The target is a response regulator receiver domain protein from Gemella.

Target sequence: MKILLIDDHKLIKIGIKVLLEDDEKISVIDDCASKTEFLEKIKDNIYNLFICDISLPDGSGYDILEIIKEKKLDAKVIILSMHEDKSYIKKALRLGASGYVTKSTAHEEILQAIDKVIVKDEIYLNDKYATIFYELFKEDKEIELSEREKEVGRYIVEGYTLTDIGEKLFLSVKTVDTYKKRLMEKTNTKKRSELVEYLKNNLIL

Starting nanobody, numbered sequentially along the chain: QLQLVESGGGLVQAGGSMRLSCAASRNVGGYIMGWHRQAPGKQRELVAKILGDVTIYADSVKGRFTISRDNTKNTVYLQMNSLKVEDTAVYYCAARSLYTNLYYWGQGTQVTVSS

Folding the sequences together gives this model.
């Protein structure tokens, strides 16, 4: 597997490389120090795992998680951070992190974290953070669309233009566009094609 | 977009066992995976959820049903034992993105438990 370490602290990256250098399943361990360098590395390389600090000189590990999601990269992310507060961990998981390891315990946990994330395809958290999973379960809610949003969504899925939808529903094009924007916000989609795909596949209309 | 395909449903006698499968189109590590069911004329209800090592079950199925996953196949299972007539429903696989809080649903598989 190929790994990219994303951290501006040289000693941390050296320490992780030493811990990982004897693993024959790991073919490459690259590193970079910033979000900008991360973007350059992924242009010509495909990685299976990112190990990423939250604090970067030109952004955050949360930005990296969002970029990975937006580009639909087929890779896992372990956050390696000095922050132990639940709020940092919970945010990382919401943004698609597959693991969270603190820098203070990385020497004890990082190999186990990689095994659990890559080999077992599970989320890695230290056991002391187990209540975060229950908190995430409590936040589990379905999207609710208004009847107008459903009507507009059905026509969008069928391929009608906003003008055609306005004529069918007796609404201005501006009003139809407002409903389309609300649909995109609620479905967290940025393009019409993404919205159409979501609405077709998810029993919400 | 994530796609989910259920299989394994059918007809079974009360007291019997059945295993449902849910194949995901890609890795689901950032998702709460789950099973829901909808009996005729009733609202869809939660059956079980899994995230990491943590599982949650509806009270009506505790001790009889087990949710699990096979990480090598991007597949989530529901093992149903000691089936009752009231377990008759369409069973849906669901995934909730932790990132967007959006649900993704399969098309469902019918489970019919005869007396």
């Amino acid at each position: 597997m190929k790994i990219l370490l994303i951290d501006d602290h040289k000693l941390i990256k050296i320490g992780i490389k030493v811990l990982l250098e004897d693993d024959e399943k790991i073919s490459v361990i690259d590193d970079c120090a910033s979000k900008t360098e991360f973007l350059e590395k992924i242009k010509d390389n495909i990685y299976n795992l990112f190990i990423c600090d939250i604090s970067l000189p030109d952004g955050s590990g949360y930005d990296i998680l969002e970029i990975i999601k937006e580009k639909k990269l087929d890779a896992k992310v372990i956050i390696l951070s000095m922050h132990e507060d639940k709020s940092y961990i919970k945010k990382a998981l919401r943004l698609g992190a597959s693991g969270y390891v603190t820098k203070s315990t990385a020497h004890e946990e990082i190999l186990q974290a990689i095994d659990k994330v890559i080999v077992k395809d599970e989320i890695y958290l230290n056991d002391k953070y187990a209540t975060i999973f229950y908190e995430l379960f409590k936040e589990d809610k379905e999207i609710e669309l208004s009847e107008r949003e459903k009507e507009v969504g059905r026509y969008i899925v069928e391929g009608y233009t906003l003008t055609d939808i306005g004529e069918k529903l007796f609404l201005s094009v501006k009003t139809v566009d407002t409903y389309k924007k609300r649909l995109m916000e609620k479905t967290n989609t940025k393009k019409r094609s993404e919205l159409v795909e979501y609405l077709k596949n998810n029993l919400i209309l | 977009q994530l796609q989910l395909v259920e299989s394994g449903g059918g007809l079974v006698q009360a007291g019997g066992s059945m295993r449902l499968s849910c194949a995901a189109s890609r890795n689901v590590g950032g998702y709460i995976m789950g099973w829901h069911r909808q009996a005729p004329g009733k609202q869809r209800e939660l059956v079980a959820k899994i995230l990491g090592d943590v599982t949650i079950y509806a009270d009506s199925v505790k001790g009889r049903f087990t949710i699990s996953r096979d990480n090598t196949k991007n597949t989530v299972y529901l093992q149903m034992n000691s089936l009752k007539v009231e377990d008759t429903a369409v069973y849906y696989c669901a995934a909730r993105s932790l990132y967007t809080n959006l649900y993704y649903w399969g098309q469902g598989t019918q489970v019919t438990v005869s007396s």

All structures and binding outcomes described here are computer predictions, not measurements.

Trial 1 makes the replacement L51Y in the binder's CDR2, and the variant is predicted to bind worse than the starting design, which is kept. L51 lies against a hydrophobic patch formed by target F133, L136 and F137. Tyrosine's polar hydroxyl may suit this patch poorly, but there is no reliable model of the complex to confirm it.

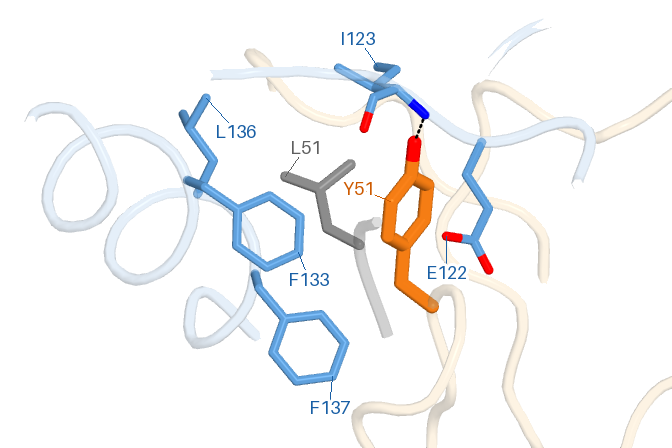
Replacement L51Y near target F133, L136 and F137, with the old side chain in gray, the new one in orange and target residues in blue. Here and below, any dashes link polar atoms that lie close in one sampled model; the discussion ignores those that don't recur across predictions.

Trial 2 introduces Y103W in CDR3 and gives a better predicted binder. Tryptophan gives up the tyrosine's hydrogen bond to target D140 and makes one to the backbone of K141, while still resting against D140 and E142. Elsewhere, binder K49 gains a hydrogen bond to the backbone of target F137, and binder I56 reaches target Y134, so the benefit may be spread across the interface. W103 is carried forward.

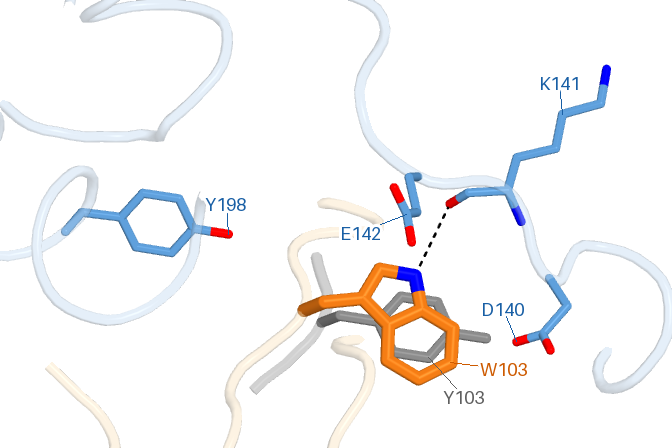
Replacement Y103W beside target D140, K141, E142 and Y198.

Trial 3 combines L51F with R96W and L98A in CDR3; the result is a far poorer predicted binder than the best design so far and is dropped. No dependable binding mode emerges. The replacements remove R96's salt bridge to target D140 and shorten the leucine that touches target L93, R94 and L136, but their separate effects are unknown.

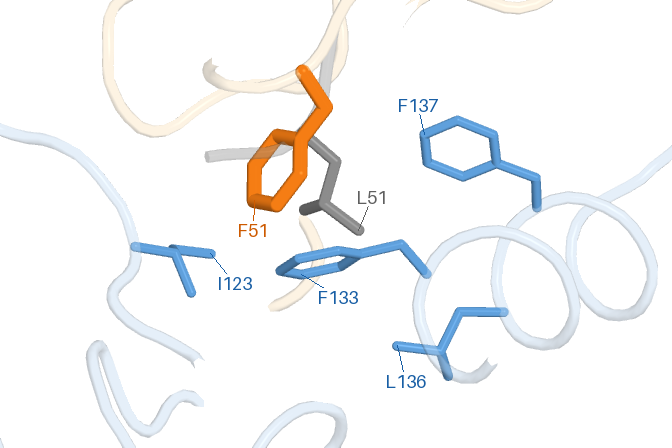
Replacement L51F among target I123, F133, L136 and F137.

Trial 4 makes D53I in CDR2 with L98F and Y104G in CDR3. This variant is predicted to bind far worse and is discarded. Isoleucine cannot keep D53's salt bridge to target K116, glycine lacks the ring that lies on target Y198, and phenylalanine adds bulk beside target R94 and L136. With the binder's placement uncertain, any of these could be responsible.

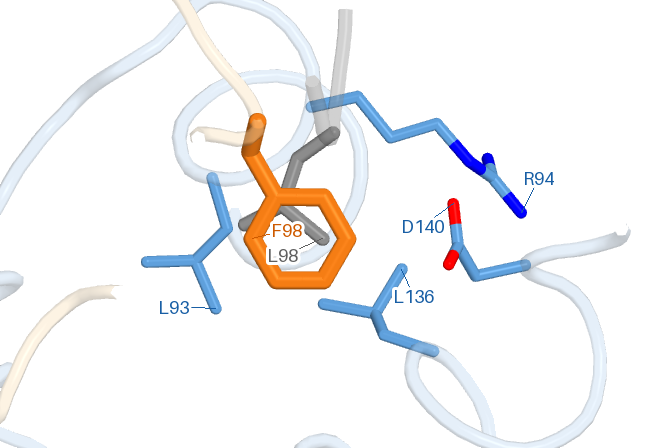
Replacement L98F near target L93, R94, L136 and D140.

Trial 5 tests R96F alone and yields a poorer predicted binder, so the arginine stays. Phenylalanine lies against target E139 and D140, but loses the salt bridge to D140 and a hydrogen bond to the backbone of target L136. In this background, the new packing apparently does not repay those polar bonds.

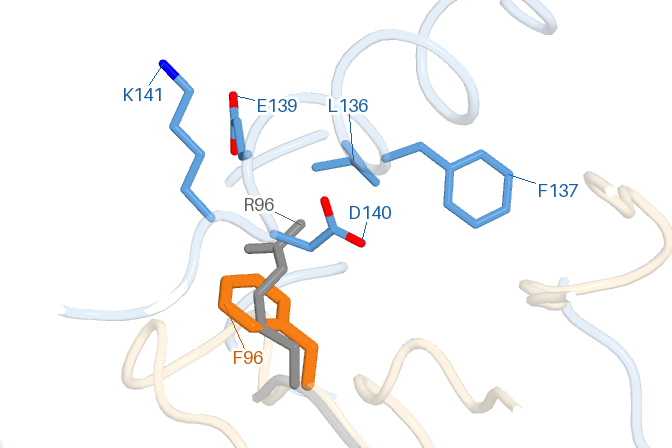
Replacement R96F beside target L136, E139 and D140.

Trial 6 combines L51F, R96W and the reversion W103Y, and the variant is predicted to bind far better. F51 sets a nonpolar ring against target F133, L136 and F137, W96 lies along target E139 and D140, and Y103 recovers its hydrogen bond to D140. Binder Q1 also gains a hydrogen bond to the backbone of target Y198, binder I32 reaches target L136, and binder R44 forms a salt bridge with target E142.

This becomes the best design so far. It differs from the start only by L51F and R96W, which suggests that broader aromatic packing can outweigh the arginine's polar bonds, although neither replacement can be credited alone. The same pair appears in trial 3 alongside A98 and W103, so one or both of those residues probably account for that loss.

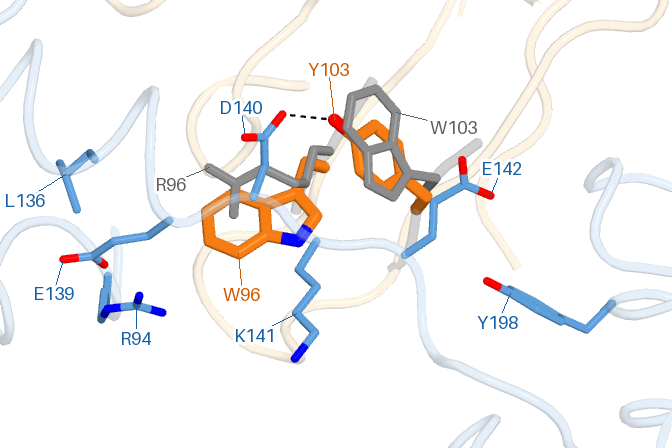
Replacements W103Y and R96W with target E139, D140, K141, E142 and Y198.

Trial 7 makes the single replacement W96F, which gives a poorer predicted binder; W96 is retained. Both rings touch target E139 and D140, but with the smaller one, binder L98 and N101 lose their hydrogen bonds to target R94 and binder I32 loses contact with target L136. Tryptophan may therefore help to position the surrounding loop.

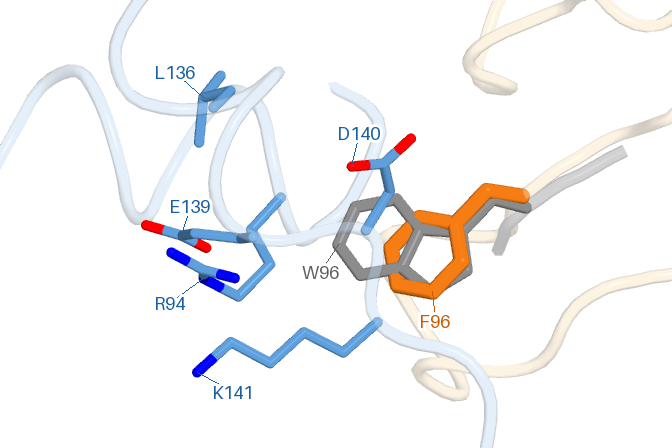
Replacement W96F near target R94, L136, E139 and D140.

Trial 8 introduces D53K with Y99R and Y103N in CDR3. The variant is predicted to bind far worse and is set aside, with no well-defined complex. D53K puts a positive charge where aspartate pairs with target K116, and Y99R puts another where tyrosine touches target K69 and L95. Y103N removes the ring lying along target D140, K141 and E142. Charge repulsion and lost packing are both plausible causes.

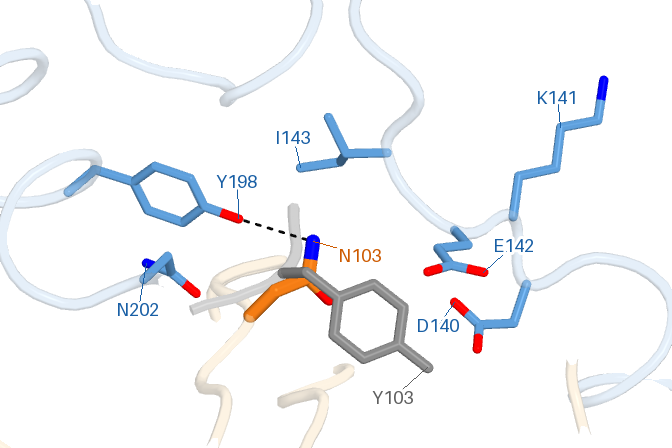
Replacement Y103N beside target D140, K141, E142 and Y198.

Trial 9, with W96H, Y99Q and Y103W, produces a far poorer predicted binder that is not kept. Smaller, more polar side chains take the place of the rings that meet target E139 and D140 (binder position 96) and target K69 and L95 (binder position 99). CDR3 may lose too much packing surface, though the new contacts cannot be established.

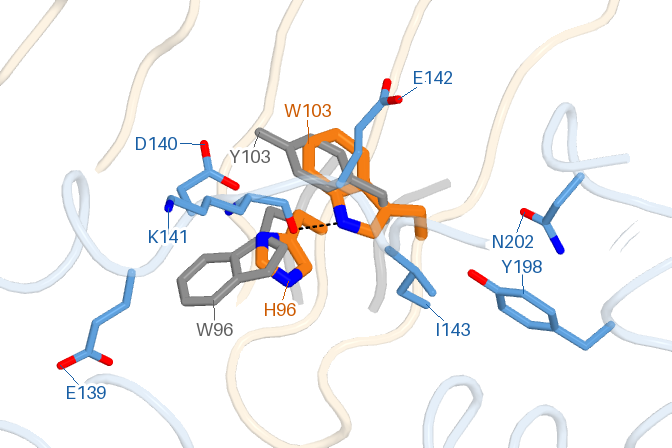
Replacements Y103W and W96H with target E139, D140, K141, E142 and Y198.

Trial 10 makes D53N and I56E in CDR2 together with L98A. This design is predicted to bind worse, leaving the best design so far unchanged. N53 loses the salt bridge to target K116, and A98 loses both the contact with target L136 and a backbone hydrogen bond to target R94. E56 leaves target Y134 but stays on F137 and forms a salt bridge with K138, which appears insufficient to offset the losses.

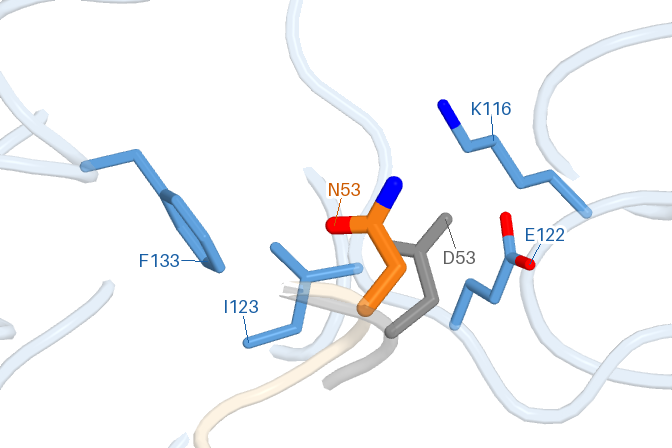
Replacement D53N near target K116, E122, I123 and F133.

Trial 11 combines I32F in CDR1, V54I in CDR2 and T100Q in CDR3, giving a far poorer predicted binder, which is dropped. I32 sits against target L136 and F137, and V54 against target F133, Y134 and F137, whereas T100 only grazes target N188. All three side chains grow, so crowding is possible, but no trustworthy structure is available to locate a clash.

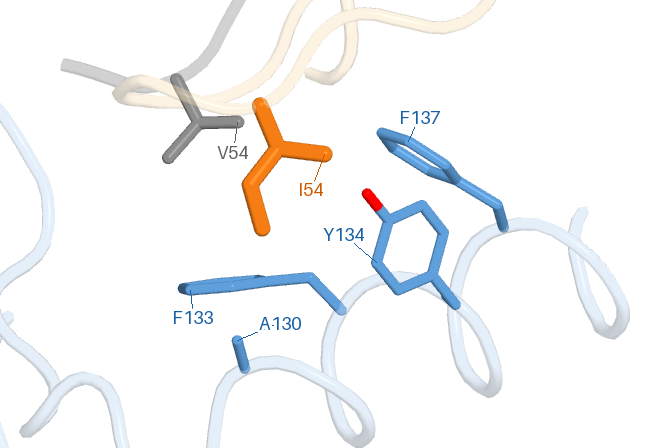
Replacement V54I beside target A130, F133, Y134 and F137.

Trial 12 brings together I56E, L98A and Y103W. The variant is predicted to bind far worse and is discarded, its position on the target unresolved. It shares I56E and L98A with trial 10, where the loss is smaller, but keeps D53 and gives up the tyrosine that hydrogen-bonds to target D140. This suggests that W103, helpful in trial 2, depends on the residues around it.

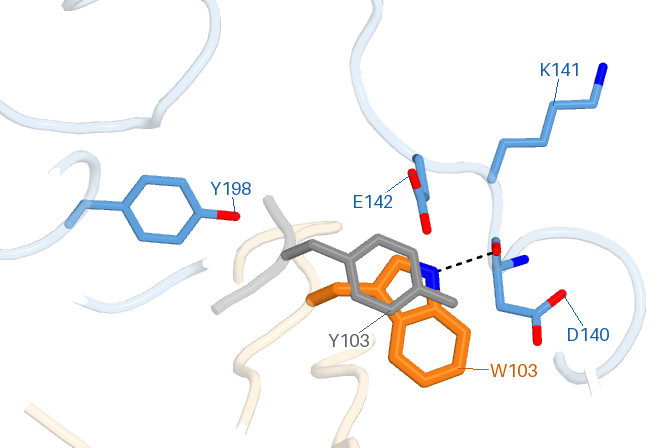
Replacement Y103W with target D140, K141, E142 and Y198.

Trial 13 joins G29S in CDR1 to L98A and Y103W, and it too is a far poorer predicted binder that is not carried forward. G29 has no consistent contact with the target, and the variant's own contacts are uncertain. Trials 3, 12 and 13 all contain A98 with W103, hinting that CDR3 tolerates this pairing badly, although it is never tested alone.

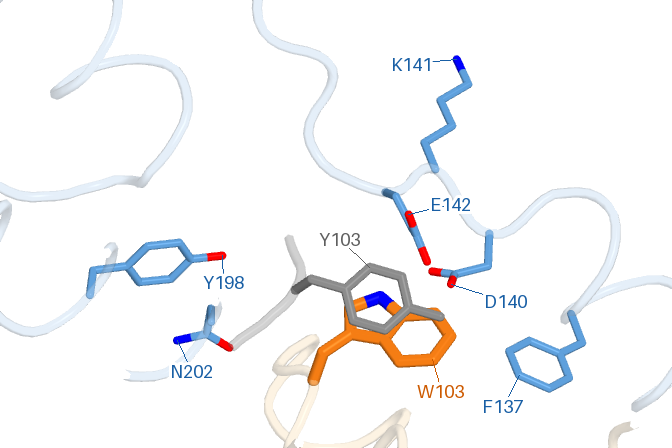
Replacement Y103W near target F137, D140, K141, E142, Y198 and N202.

Trial 14 makes D53H, W96N and L98W; the design is predicted to bind far worse and is set aside. It removes the acidic partner of target K116 and the ring on target E139 and D140, and places a much larger side chain beside target R94 and L136. Without a credible model of the complex, lost contacts cannot be distinguished from crowding.

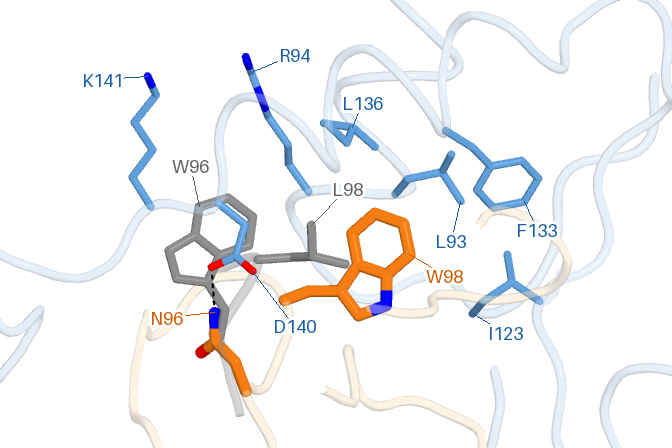
Replacements L98W and W96N among target L93, R94, L136 and D140.

Trial 15 introduces W96I, L98S and Y103Q, and the outcome is a far poorer predicted binder, so the trial 6 design stands. Two aromatic rings and a leucine give way to smaller or more polar side chains. This probably strips much of CDR3's packing from target R94, L136 and E139 through E142, though no clear binding mode remains to inspect.

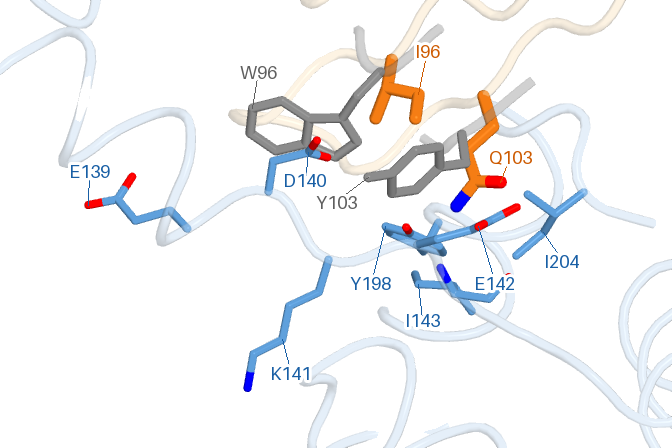
Replacements Y103Q and W96I beside target E139, D140, K141, E142 and Y198.

Trial 16 combines V54L, I56E and W96F. The variant is a better predicted binder, and all three replacements are kept. L54 meets the same target residues as valine (F133, Y134 and F137), E56 retains target F137 but not Y134, and F96 stays on target E139 and D140. The backbone of binder G29 gains a hydrogen bond to target K69, which binder Y99 no longer touches, and binder I32 and K49 gain packing against target D140. Since W96F alone is unfavorable in trial 7, the gain presumably involves the CDR2 replacements. Leucine may fill the aromatic patch more fully, but its effect is not separated from that of E56.

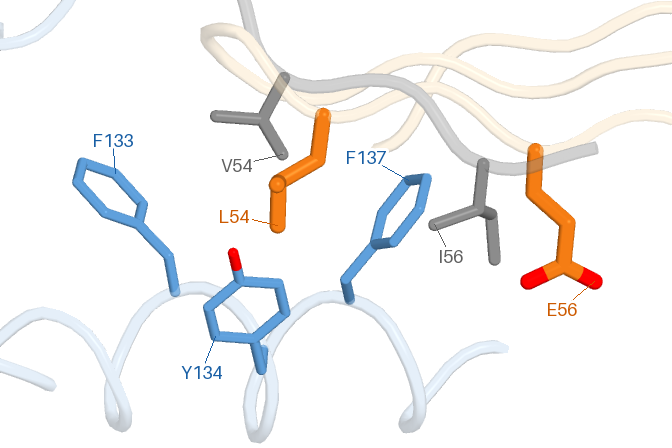
Replacements V54L and I56E against target F133, Y134 and F137.

The trial 16 design is the best overall and is predicted to bind far better than the start, from which it differs by L51F, V54L, I56E and R96F.

Final sequence: QLQLVESGGGLVQAGGSMRLSCAASRNVGGYIMGWHRQAPGKQRELVAKIFGDLTEYADSVKGRFTISRDNTKNTVYLQMNSLKVEDTAVYYCAAFSLYTNLYYWGQGTQVTVSS

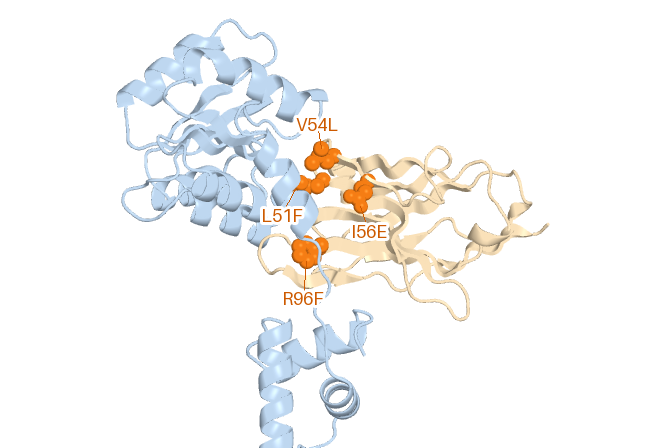
The whole final complex, with the target in pale blue, the binder in pale orange and the side chains that differ from the start as orange spheres.

The predictions favor a binder that covers the target's helical patch of F133, Y134, L136 and F137 with nonpolar side chains: phenylalanine at binder position 51, leucine at 54 and isoleucine at 32. Glutamate at binder position 56 is compatible with this arrangement, without a demonstrated benefit of its own. Charged residues add salt bridges, pairing binder D53 with target K116, binder K49 with target D140 and binder R44 with target E142.

In CDR3, the predictions favor a large aromatic side chain at 96, in company with F51, lying against target E139 and D140. Tryptophan ranks above phenylalanine in the direct comparison, although the best design carries phenylalanine. They also favor keeping binder L98 against target R94 and L136, binder Y99 against target L95, and a ring capable of hydrogen bonding at 103, where tyrosine is the choice in the highest-ranked designs. Binder L102 and Y104 cover target Y198, and framework W105 extends the interface to target N202 and L203.

The predictions disfavor tyrosine at binder position 51. They also weigh against removing the negative charge at 53, shrinking or enlarging L98 (especially pairing A98 with W103), and exchanging the CDR3 aromatics for small or polar residues, though these cautions rest on combined replacements and are less certain for any one position.